# Side-chain requirements for a minibinder against an Aeromonas abortive infection family protein

This site on an Aeromonas abortive infection family protein poses a mixed chemical problem. Its helices and loops present lysines, histidines and backbone polar groups alongside tryptophan, leucine and proline. A binder must cover the nonpolar surface while replacing the hydrogen bonds that the polar groups otherwise make with water.

Target sequence: MSKKIPAPLIAAISDLVVAHETHAKINSLFMHAGASGDAPDETKFNKLNKCITWLQTTNREHSAPLDVAGAILEKYLDDPQYQEDKTAELPSWLAPIQSSATKDIARIKKILENNNLMYMQGGRITEGLSTPTQTLSDIIRGRDLQSIEIEFDRALENVTKDPGEAVLAASNILESLCQTYIEDEVPDLMPKKKDIQGVWAVVKDQLGLEPRSLEDNDLKAILGGLSAIVTGIGSLRTHASASHGKGRTRYNLEPRHARLAIHSAHTLVSFIIETWDKRKAAQSKLTG

Starting binder, 94 residues: SSKEKEKAMEKVQELMDEIEKAVDNGDKKEAQKVAMEMLKEMQEALKDNPDAKALLKMIKELQEAIKKDEPDAETLFVAANYAENQFMDIMENN

The predicted pose of the binder on its target:
């Protein structure tokens, strides 16, 4: 059974759309997204009530209402002009509008997170496998292996029902760990493309995990394998993302393939955290 | 007064509806003309309101940008729409 659009998300989408669209553009946007029923009568509904009512109808009547919400959000969340904060570069009459749009988008992302939902480029909203009560970055900054294991156990719970989503959840943990390491330890080295391969390349180098930094040939072979695992997890994530909405079967992973990917990601994440902790412990012995 | 506030809010809403129609019809000059009228109406309604200082500054600068033909129709619509929302918030809360 498809999950419904949360009421806070209906309100947040409606606020964002009304700030940027005329009645005619709302009609076009919602119709192209597949919203259920006819556009609410403009003589009876202001733009805000139109959006809310139309999304509520879609929630009741559409077989996959989150697909409609995602398609509407695609216009804003995939467009760099809404993502970049250029307020200081704008005229003073335009700067508040940019700031307001940035805040509206941040609110939408927070509501998605709080409702265990994840927006994916291309207008897709999927069920997240992360805990809705803590951010993944908060868990990672605690570097508590037990809390990390709980997140991987959540990914494993979904392997039979949806192997692709389970792998996406595990790859998110690995990617978020790498991003958080860079943000906290070497922010100047954050790559332009924040995909798993890009952030892993930085983390591998910074933590001394590249094969040539080791004298032991067996450890070189093991660390070379870790790089191949990262590449494979990235490829699985990309293919799982690209398959939605095509009318063909989804990317066809068997549960055992997904379990392999998830356990591999968990092993790598655990090793990165242990290496990071060892580095932090060495740093803390230097009195300042 | 309460009657003066309601009349100003109604007039601004009517003008915003006209801006929207002009933008949808691709009539940038009509949209600019009506936007200037709406912004002037807002200025008159807010001129002595201490809570409106930031909005009045924005309105003045937007008027100057419109006179210079700087915003395209979409940007004009979004800016006018933002100003109207701020105006209505101030008028309803004061």
């Amino acid at each position: 059974m498809s999950k419904k659009i949360p009421a806070p998300l209906i309100a947040a989408i409606s606020d964002l759309v009304v700030a940027h669209e005329t009645h005619a553009k709302i009609n076009s946007l919602f119709m192209h997204a597949g919203a259920s029923g006819d556009a609410p009568d403009e003589t009876k509904f202001n733009k805000l009530n139109k959006c809310i009512t139309w999304l509520q109808t879609t929630n009741r009547e559409h077989s996959a209402p989150l697909d409609v919400a995602g398609a509407i959000l695609e216009k804003y969340l995939d467009d760099p002009q809404y993502q970049e904060d250029k307020t200081a570069e704008l005229p003073s009459w335009l700067a508040p509008i940019q700031s307001s749009a940035t805040k509206d988008i941040a609110r939408i992302k927070k509501i998605l997170e709080n409702n265990n939902l994840m927006y994916m480029q291309g207008g897709r909203i999927t069920e997240g496998l992360s805990t809705p009560t803590q951010t993944l970055s908060d868990i990672i900054r605690g570097r508590d292996l037990q809390s990390i294991e709980i997140e991987f156990d959540r990914a494993l719970e979904n392997v039979t029902k949806d192997p692709g989503e389970a792998v996406l959840a595990a790859s998110n943990i690995l990617e978020s760990l790498c991003q958080t390491y860079i943000e906290d330890e070497v922010p100047d080295l954050m790559p332009k493309k924040k995909d798993i391969q890009g952030v892993w390349a930085v983390v591998k180098d910074q933590l001394g995990l590249e094969p040539r930094s080791l004298e032991d040939n067996d450890l070189k072979a093991i660390l070379g394998g870790l790089s191949a695992i990262v590449t494979g997890i990235g490829s699985l994530r990309t293919h799982a993302s690209a398959s939605h909405g095509k009318g063909r079967t989804r990317y066809n992973l068997e549960p055992r393939h997904a379990r392999l990917a998830i356990h591999s990601a968990h092993t790598l994440v655990s090793f990165i955290i242990e290496t990071w902790d060892k580095r932090k412990a060495a740093q803390s012995k230097l009195t300042g | 007064s309460s009657k003066e506030k309601e009349k100003a809010m109604e007039k601004v809403q009517e003008l915003m509806d006209e801006i929207e129609k002009a933008v949808d019809n691709g009539d940038k000059k009509e949209a600019q003309k009506v936007a200037m009228e709406m912004l002037k109406e807002m200025q008159e309604a807010l001129k002595d309101n201490p809570d409106a200082k930031a909005l009045l500054k924005m309105i003045k600068e937007l008027q100057e940008a419109i006179k210079k033909d700087e915003p395209d129709a979409e940007t004009l619509f979004v800016a006018a729409n933002y100003a109207e929302n701020q105006f209505m918030d101030i008028m309803e809360n004061n």

All structures and effects on binding described here come from computation, not experiment. Substitutions always refer to the binder, and each trial is built on and compared with the best design so far.

## The margins of the interface

Trial 1 combines Asp17Glu and Glu92Met, at positions with no steady target contact. The variant's predicted grip loosens greatly. Met92 packs against target Lys44, Phe45 and Asn46, but the binder shifts and its Glu20 loses a salt bridge to target Lys47. Glu17 also lies near target Glu42, so charge repulsion and lost polar contacts may outweigh the added packing.

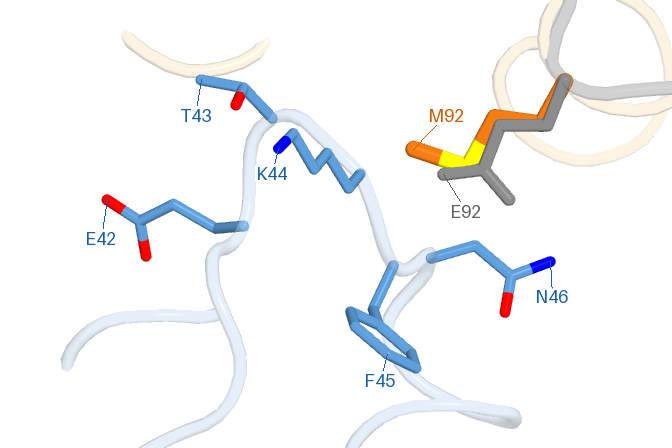
Glu92Met near target Lys44, Phe45 and Asn46, with the old binder overlaid on the new pose (old side chain gray, new orange, target residues blue). These views use one predicted model apiece and draw its polar contacts as dashes; a bond that most other predictions lack is treated as absent in the text.

Trial 2 pairs Gln13Met with Asp17Glu, both in helix 1 and clear of the target. The pair makes predicted binding essentially no different. Neither new side chain finds a steady partner, which suggests that Glu17 alone does not explain the previous loss.

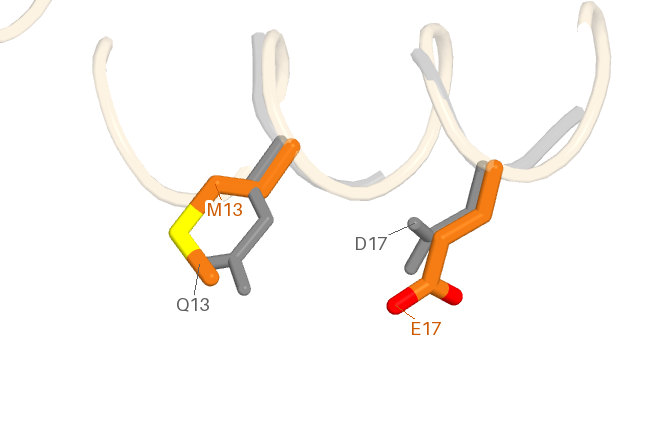
Gln13Met and Asp17Glu, with no target residue near enough to draw.

Trial 3 introduces Gln43Glu, away from the interface, and Tyr82Phe, where the helix 4 tyrosine rests on target Pro96 and Ile97. Together they are predicted to hurt binding badly. Phe82 keeps only Ile97, and the shifted binder again loses its salt bridge to target Lys47. The missing hydroxyl may matter, although its effect cannot be separated from the added charge.

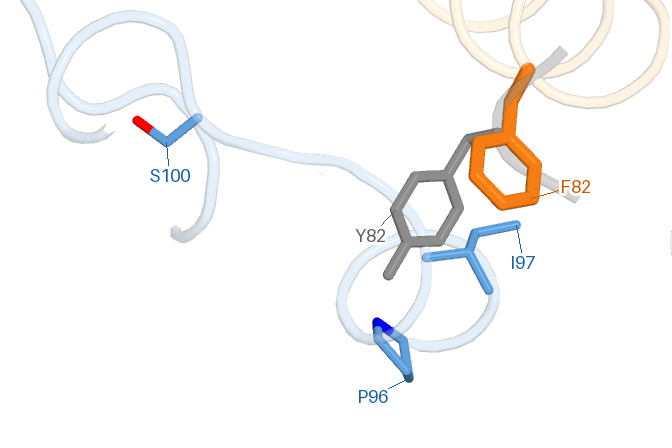
Tyr82Phe beside target Pro96, Ile97 and Ser100.

## The polar stretch around target Thr22 and its neighbors

Trial 4 tests Glu20Arg and Asp24Asn in helix 1. Both original acids touch target Thr22: Asp24 hydrogen-bonds to it, while Glu20 bonds to the target's His23 backbone and pairs with its Lys47. Predicted binding goes down sharply. In a different pose, Arg20 only grazes target His20 and Thr22, and Asn24 has no steady partner. Removing two negative charges and adding a positive one probably suits this lysine-flanked patch poorly.

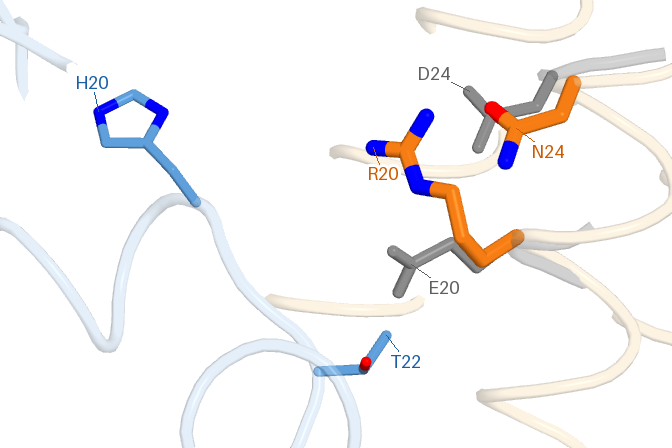
Glu20Arg and Asp24Asn near target His20 and Thr22, with the old binder overlaid on the new pose.

Trial 5 combines Glu61Arg, Glu74Asp, Phe77Arg and Asn81Asp. Glu61 contacts target Ser92 and Trp93, and Glu74 brushes target Lys25. Phe77 covers target His20, Glu21 and Thr22, while Asn81 hydrogen-bonds to the backbone of target Val18 and Ala19. The set is expected to weaken binding greatly, and no reliable pose emerges. Plausible causes include the lost aromatic ring and the lost amide, since aspartate cannot ordinarily donate a hydrogen bond.

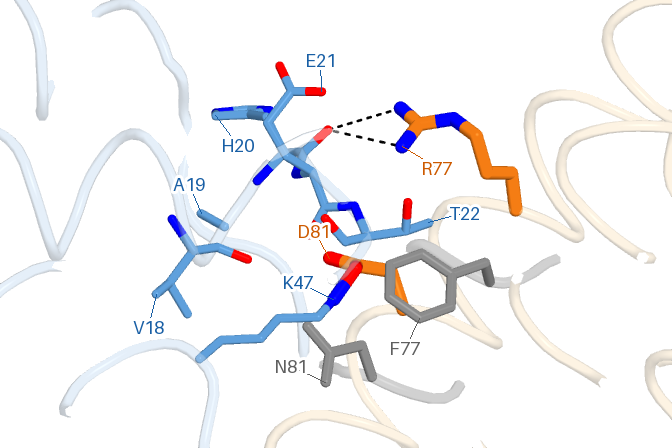
Phe77Arg and Asn81Asp with target Val18 through Thr22 and Lys47.

Trial 6 makes Glu74Ser and Ala79Met in helix 4, where the glutamate skims target Lys25 and the alanine sits against target Trp93. The pair seems to diminish modelled affinity severely. The binder docks differently, with Met79 on target Pro91 and Ser74 making no steady contact. Methionine may not fit the space that alanine occupies.

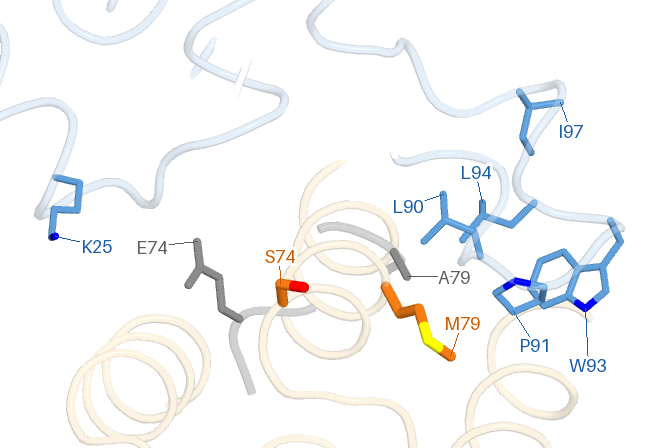
Ala79Met and Glu74Ser with target Lys25, Pro91, Trp93 and nearby residues.

Trial 7 joins Asp24Ser, at the hydrogen bond to target Thr22, with Glu74Gly, near target Lys25. The predicted grip loosens. The pose changes, and neither replacement holds a contact. An uncompensated hydrogen bond loss, reduced negative charge and glycine's tendency to destabilize helices could all contribute.

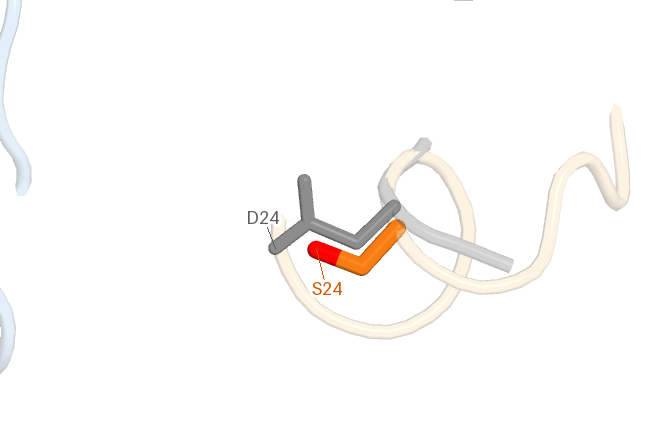
Asp24Ser, with the old binder overlaid on the new pose and no target residue within drawing range.

Trial 8 combines Glu20Lys, Asp24Arg, Val78Ile and Asn81Asp. These replace the two acids at target Thr22, a valine against target His20 and the backbone-binding asparagine. They make predicted binding much weaker, leaving no dependable pose. Two charge reversals near target lysines are a likely burden, as is the loss of the amide.

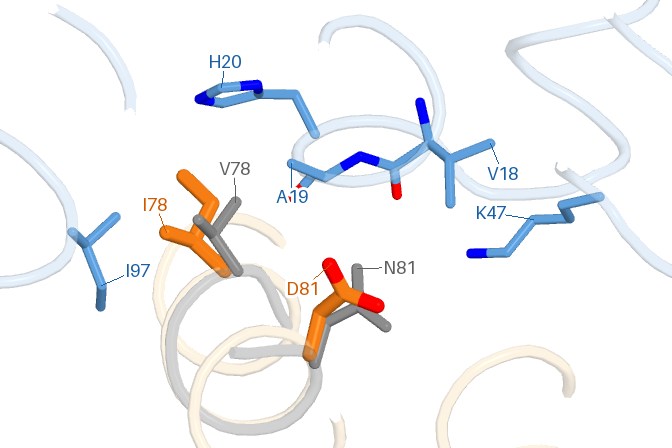
Val78Ile and Asn81Asp near target Val18, Ala19, His20 and Lys47, with the variant overlaid on the earlier pose.

## Helix 4 and the adjoining face of helix 1

Trial 9 introduces Asn81Met and Tyr82Leu, replacing the bonds to the target's Val18 and Ala19 backbone and the ring against its Pro96 and Ile97. The pair is predicted to hurt binding greatly, and the binder's placement becomes uncertain. Methionine presumably cannot satisfy those backbone groups, and leucine offers less surface than tyrosine.

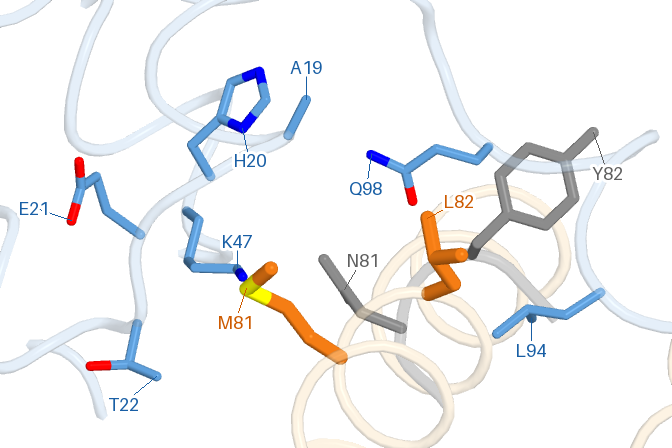
Asn81Met and Tyr82Leu with target Ala19, His20, Lys47, Leu94 and nearby residues.

Trial 10 combines Glu10Asp, Asp17Glu, Met42Ile and Val78Leu. Of the original residues, only Val78 steadily touches the target, at His20. Predicted binding goes up, and all four substitutions are carried forward. Leu78 keeps that contact, the other three remain without partners, and binder Thr75 now reaches target Leu94. Helix 4 may sit more snugly, but the contacts do not single out a cause.

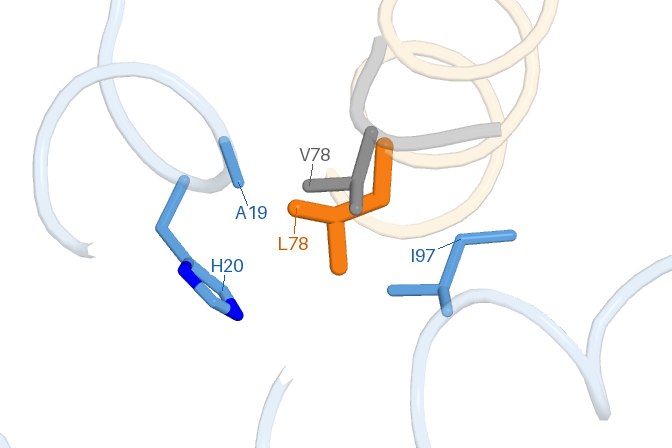
Val78Leu beside target Ala19, His20 and Ile97.

Trial 11 makes Glu20Gln, Asp24Thr, Glu61Ser and Asn81Trp. The first two acids engage the target's Thr22 region, and the third its Ser92 and Trp93. Asn81 now bonds to target Lys47 as well as the backbone. The set is expected to weaken binding greatly, and it yields no trustworthy pose. Losing three acids and placing a bulky ring at a close polar contact are both plausible reasons.

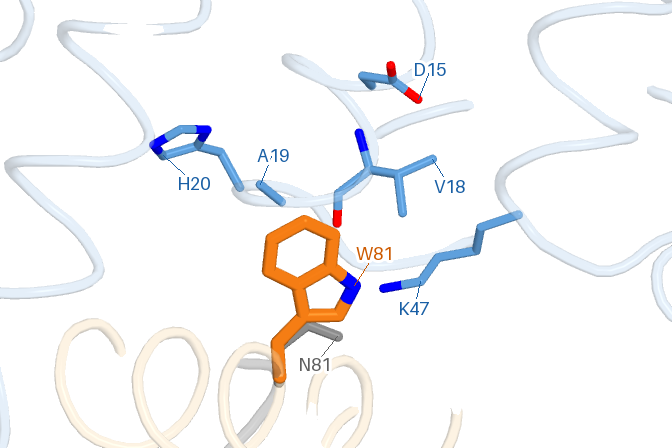
Asn81Trp near target Val18, Ala19, His20 and Lys47, with the variant overlaid on the earlier pose.

Trial 12 pairs Glu20Asp with Thr75Ile. Glu20 contacts target Thr22, His23 and Lys47, while Thr75 lies against target Trp93 and Leu94. The pair seems to enhance modelled affinity, and both substitutions are kept. Asp20 hydrogen-bonds to target Thr22 and forms a salt bridge with target Lys25, while Ile75 packs on target Leu90.

The binder also shifts. Its Asp24 releases target Thr22 and its Met58 leaves target Trp93, but its Glu6 pairs with target Lys44, and both Glu6 and Met9 meet target Phe45. The shorter acid and the more hydrophobic isoleucine may together allow more of helix 1 to engage.

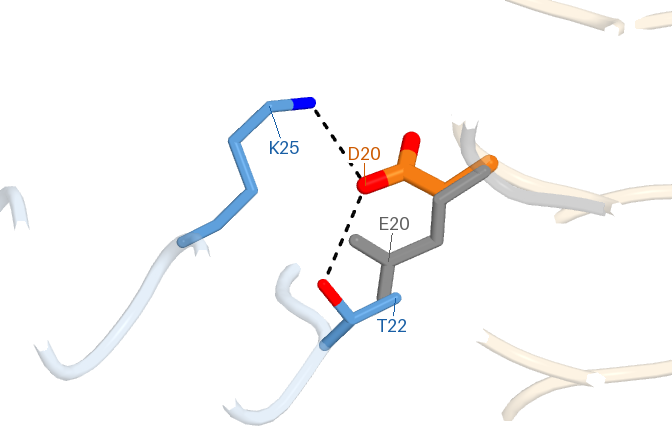
Glu20Asp with target Thr22 and Lys25, the old binder overlaid on the new pose.

## The length of helix 1 and the hydrophobic patch

Trial 13 tests Met9Trp and Glu17Arg. Met9 touches target Phe45, and Glu17 now hydrogen-bonds to target Thr22 and the backbone of His23 and Ala24. The predicted grip loosens markedly. Trp9 keeps Phe45 and adds target Asn46 and the Glu42 backbone, but Arg17 only skims target Glu42. As the binder shifts, its Glu6 and Asp10 lose their salt bridges to target Lys44. Arginine probably cannot replace a carboxylate as a hydrogen-bond acceptor.

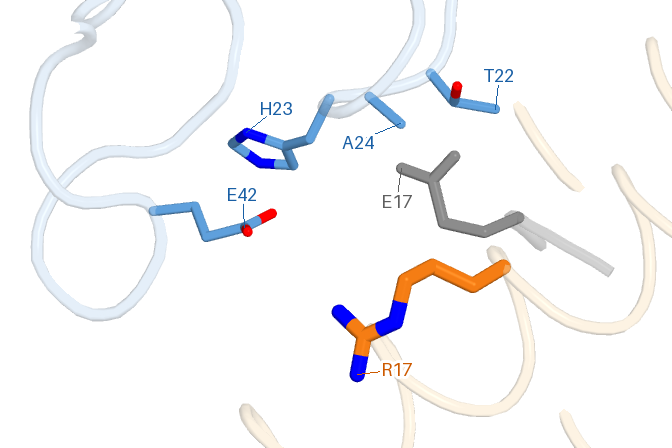
Glu17Arg with target Thr22, His23, Ala24 and Glu42.

Trial 14 combines Asp20Gln, at target Thr22 and Lys25, with Asn85Phe, where the asparagine bonds to the target's Val18 backbone and Lys47. The pair makes predicted binding far weaker. Gln20 retains only packing, Phe85 lies against target Val18 and Leu48, and binder Glu6 and Met9 lose their contacts. Nonpolar contact appears to be a poor exchange for these polar bonds.

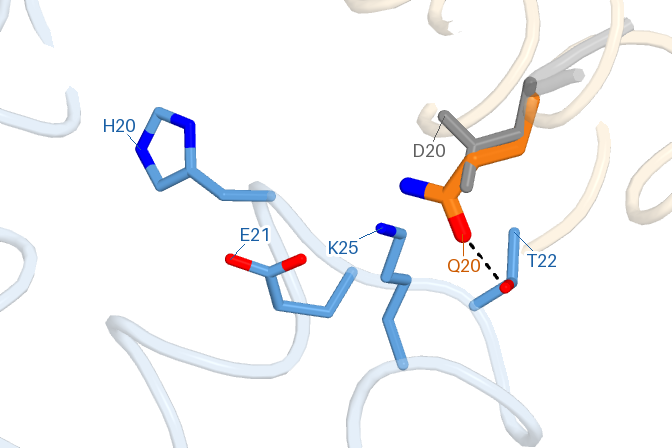
Asp20Gln beside target His20, Glu21, Thr22 and Lys25.

Trial 15 introduces Asp24Asn and Ala79Phe. Asp24 now forms a salt bridge with target Lys25, and Ala79 lightly touches target Leu94 and Ile97. The pair is predicted to hurt binding. Phe79 packs against target Trp93, Leu94 and Ile97, whereas Asn24 only brushes Lys25. The lost charge pair may outweigh the new packing, or the ring may crowd the patch.

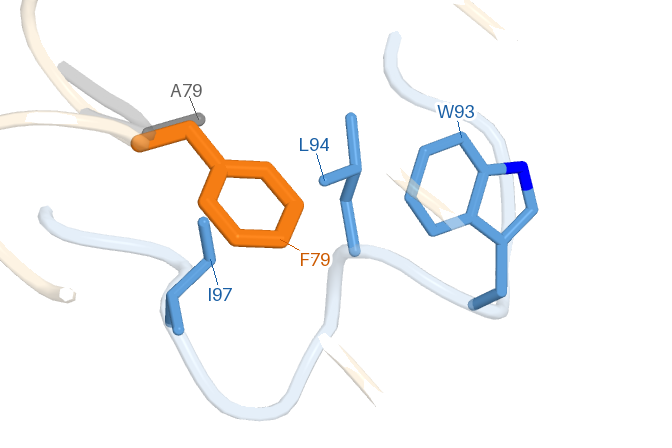
Ala79Phe with target Trp93, Leu94 and Ile97.

Trial 16 combines Glu6Asp, Gln13Thr, Glu61Gln and Leu78Trp. Glu6 contacts target Lys44 and Phe45, Gln13 target His23, and Glu61 target Trp93. Leu78 sits loosely among target Ala19, His20, Thr87 and Ile97. Predicted binding goes down. Asp6 loses the salt bridge, Thr13 makes only glancing contacts, and Gln61 stays on Trp93. Trp78 reaches target Leu94, Ile97 and Gln98, but binder Ala65 leaves Trp93 and binder Tyr82 leaves target Pro96. The shorter side chains may fall short while the large ring displaces its neighbors.

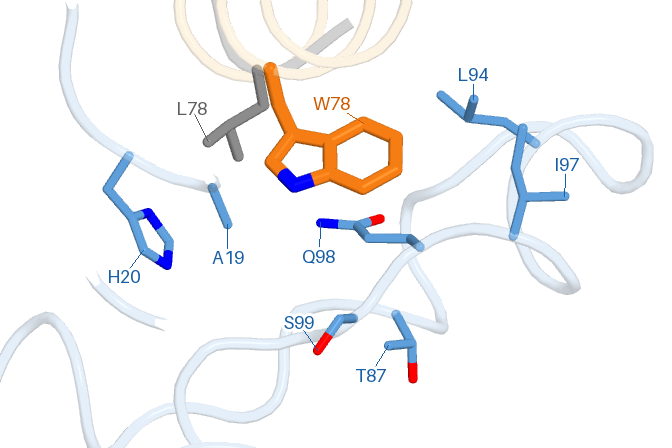
Leu78Trp among target Ala19, His20, Leu94, Ile97 and Gln98.

## The interface as a whole

The best design overall comes from trial 12 and carries Glu10Asp, Asp17Glu, Glu20Asp, Met42Ile, Thr75Ile and Val78Leu. Its interface is modelled with confidence, and its predicted binding is far better than that of the start.

Final binder: SSKEKEKAMDKVQELMEEIDKAVDNGDKKEAQKVAMEMLKEIQEALKDNPDAKALLKMIKELQEAIKKDEPDAEILFLAANYAENQFMDIMENN

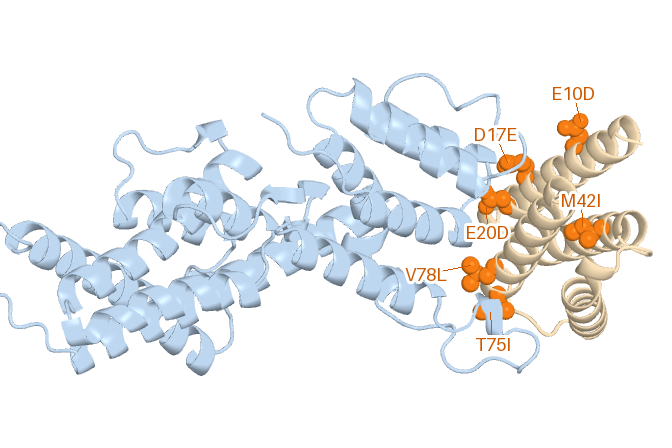
The final complex, with the target pale blue, the binder pale orange and the substituted side chains as orange spheres.

The predictions favor an acidic face on helix 1. Binder Glu6 and Asp10 pair with target Lys44, Asp20 and Asp24 pair with target Lys25, and Glu17 bonds to target Thr22 and the adjacent backbone. On helix 4, they favor small amides at Asn81 and Asn85 for the target's Val18 region and Lys47, which also pairs with binder Glu84. Every variant lacking Asn81 fails to dock reliably, although none changes that residue alone.

The favored packing places binder Phe77 on target His20 and Thr22, Tyr82 on target Pro96 and Ile97, and Ile75 on target Leu90. Binder helix 3 covers target Trp93, while Met9 and Met88 meet target Phe45.

Because the substitutions come in groups, individual assignments remain tentative. The predictions disfavor neutralizing or reversing the interfacial acids, enlarging Ala79, placing tryptophan at binder position 78, and trading polar bonds for hydrophobic bulk.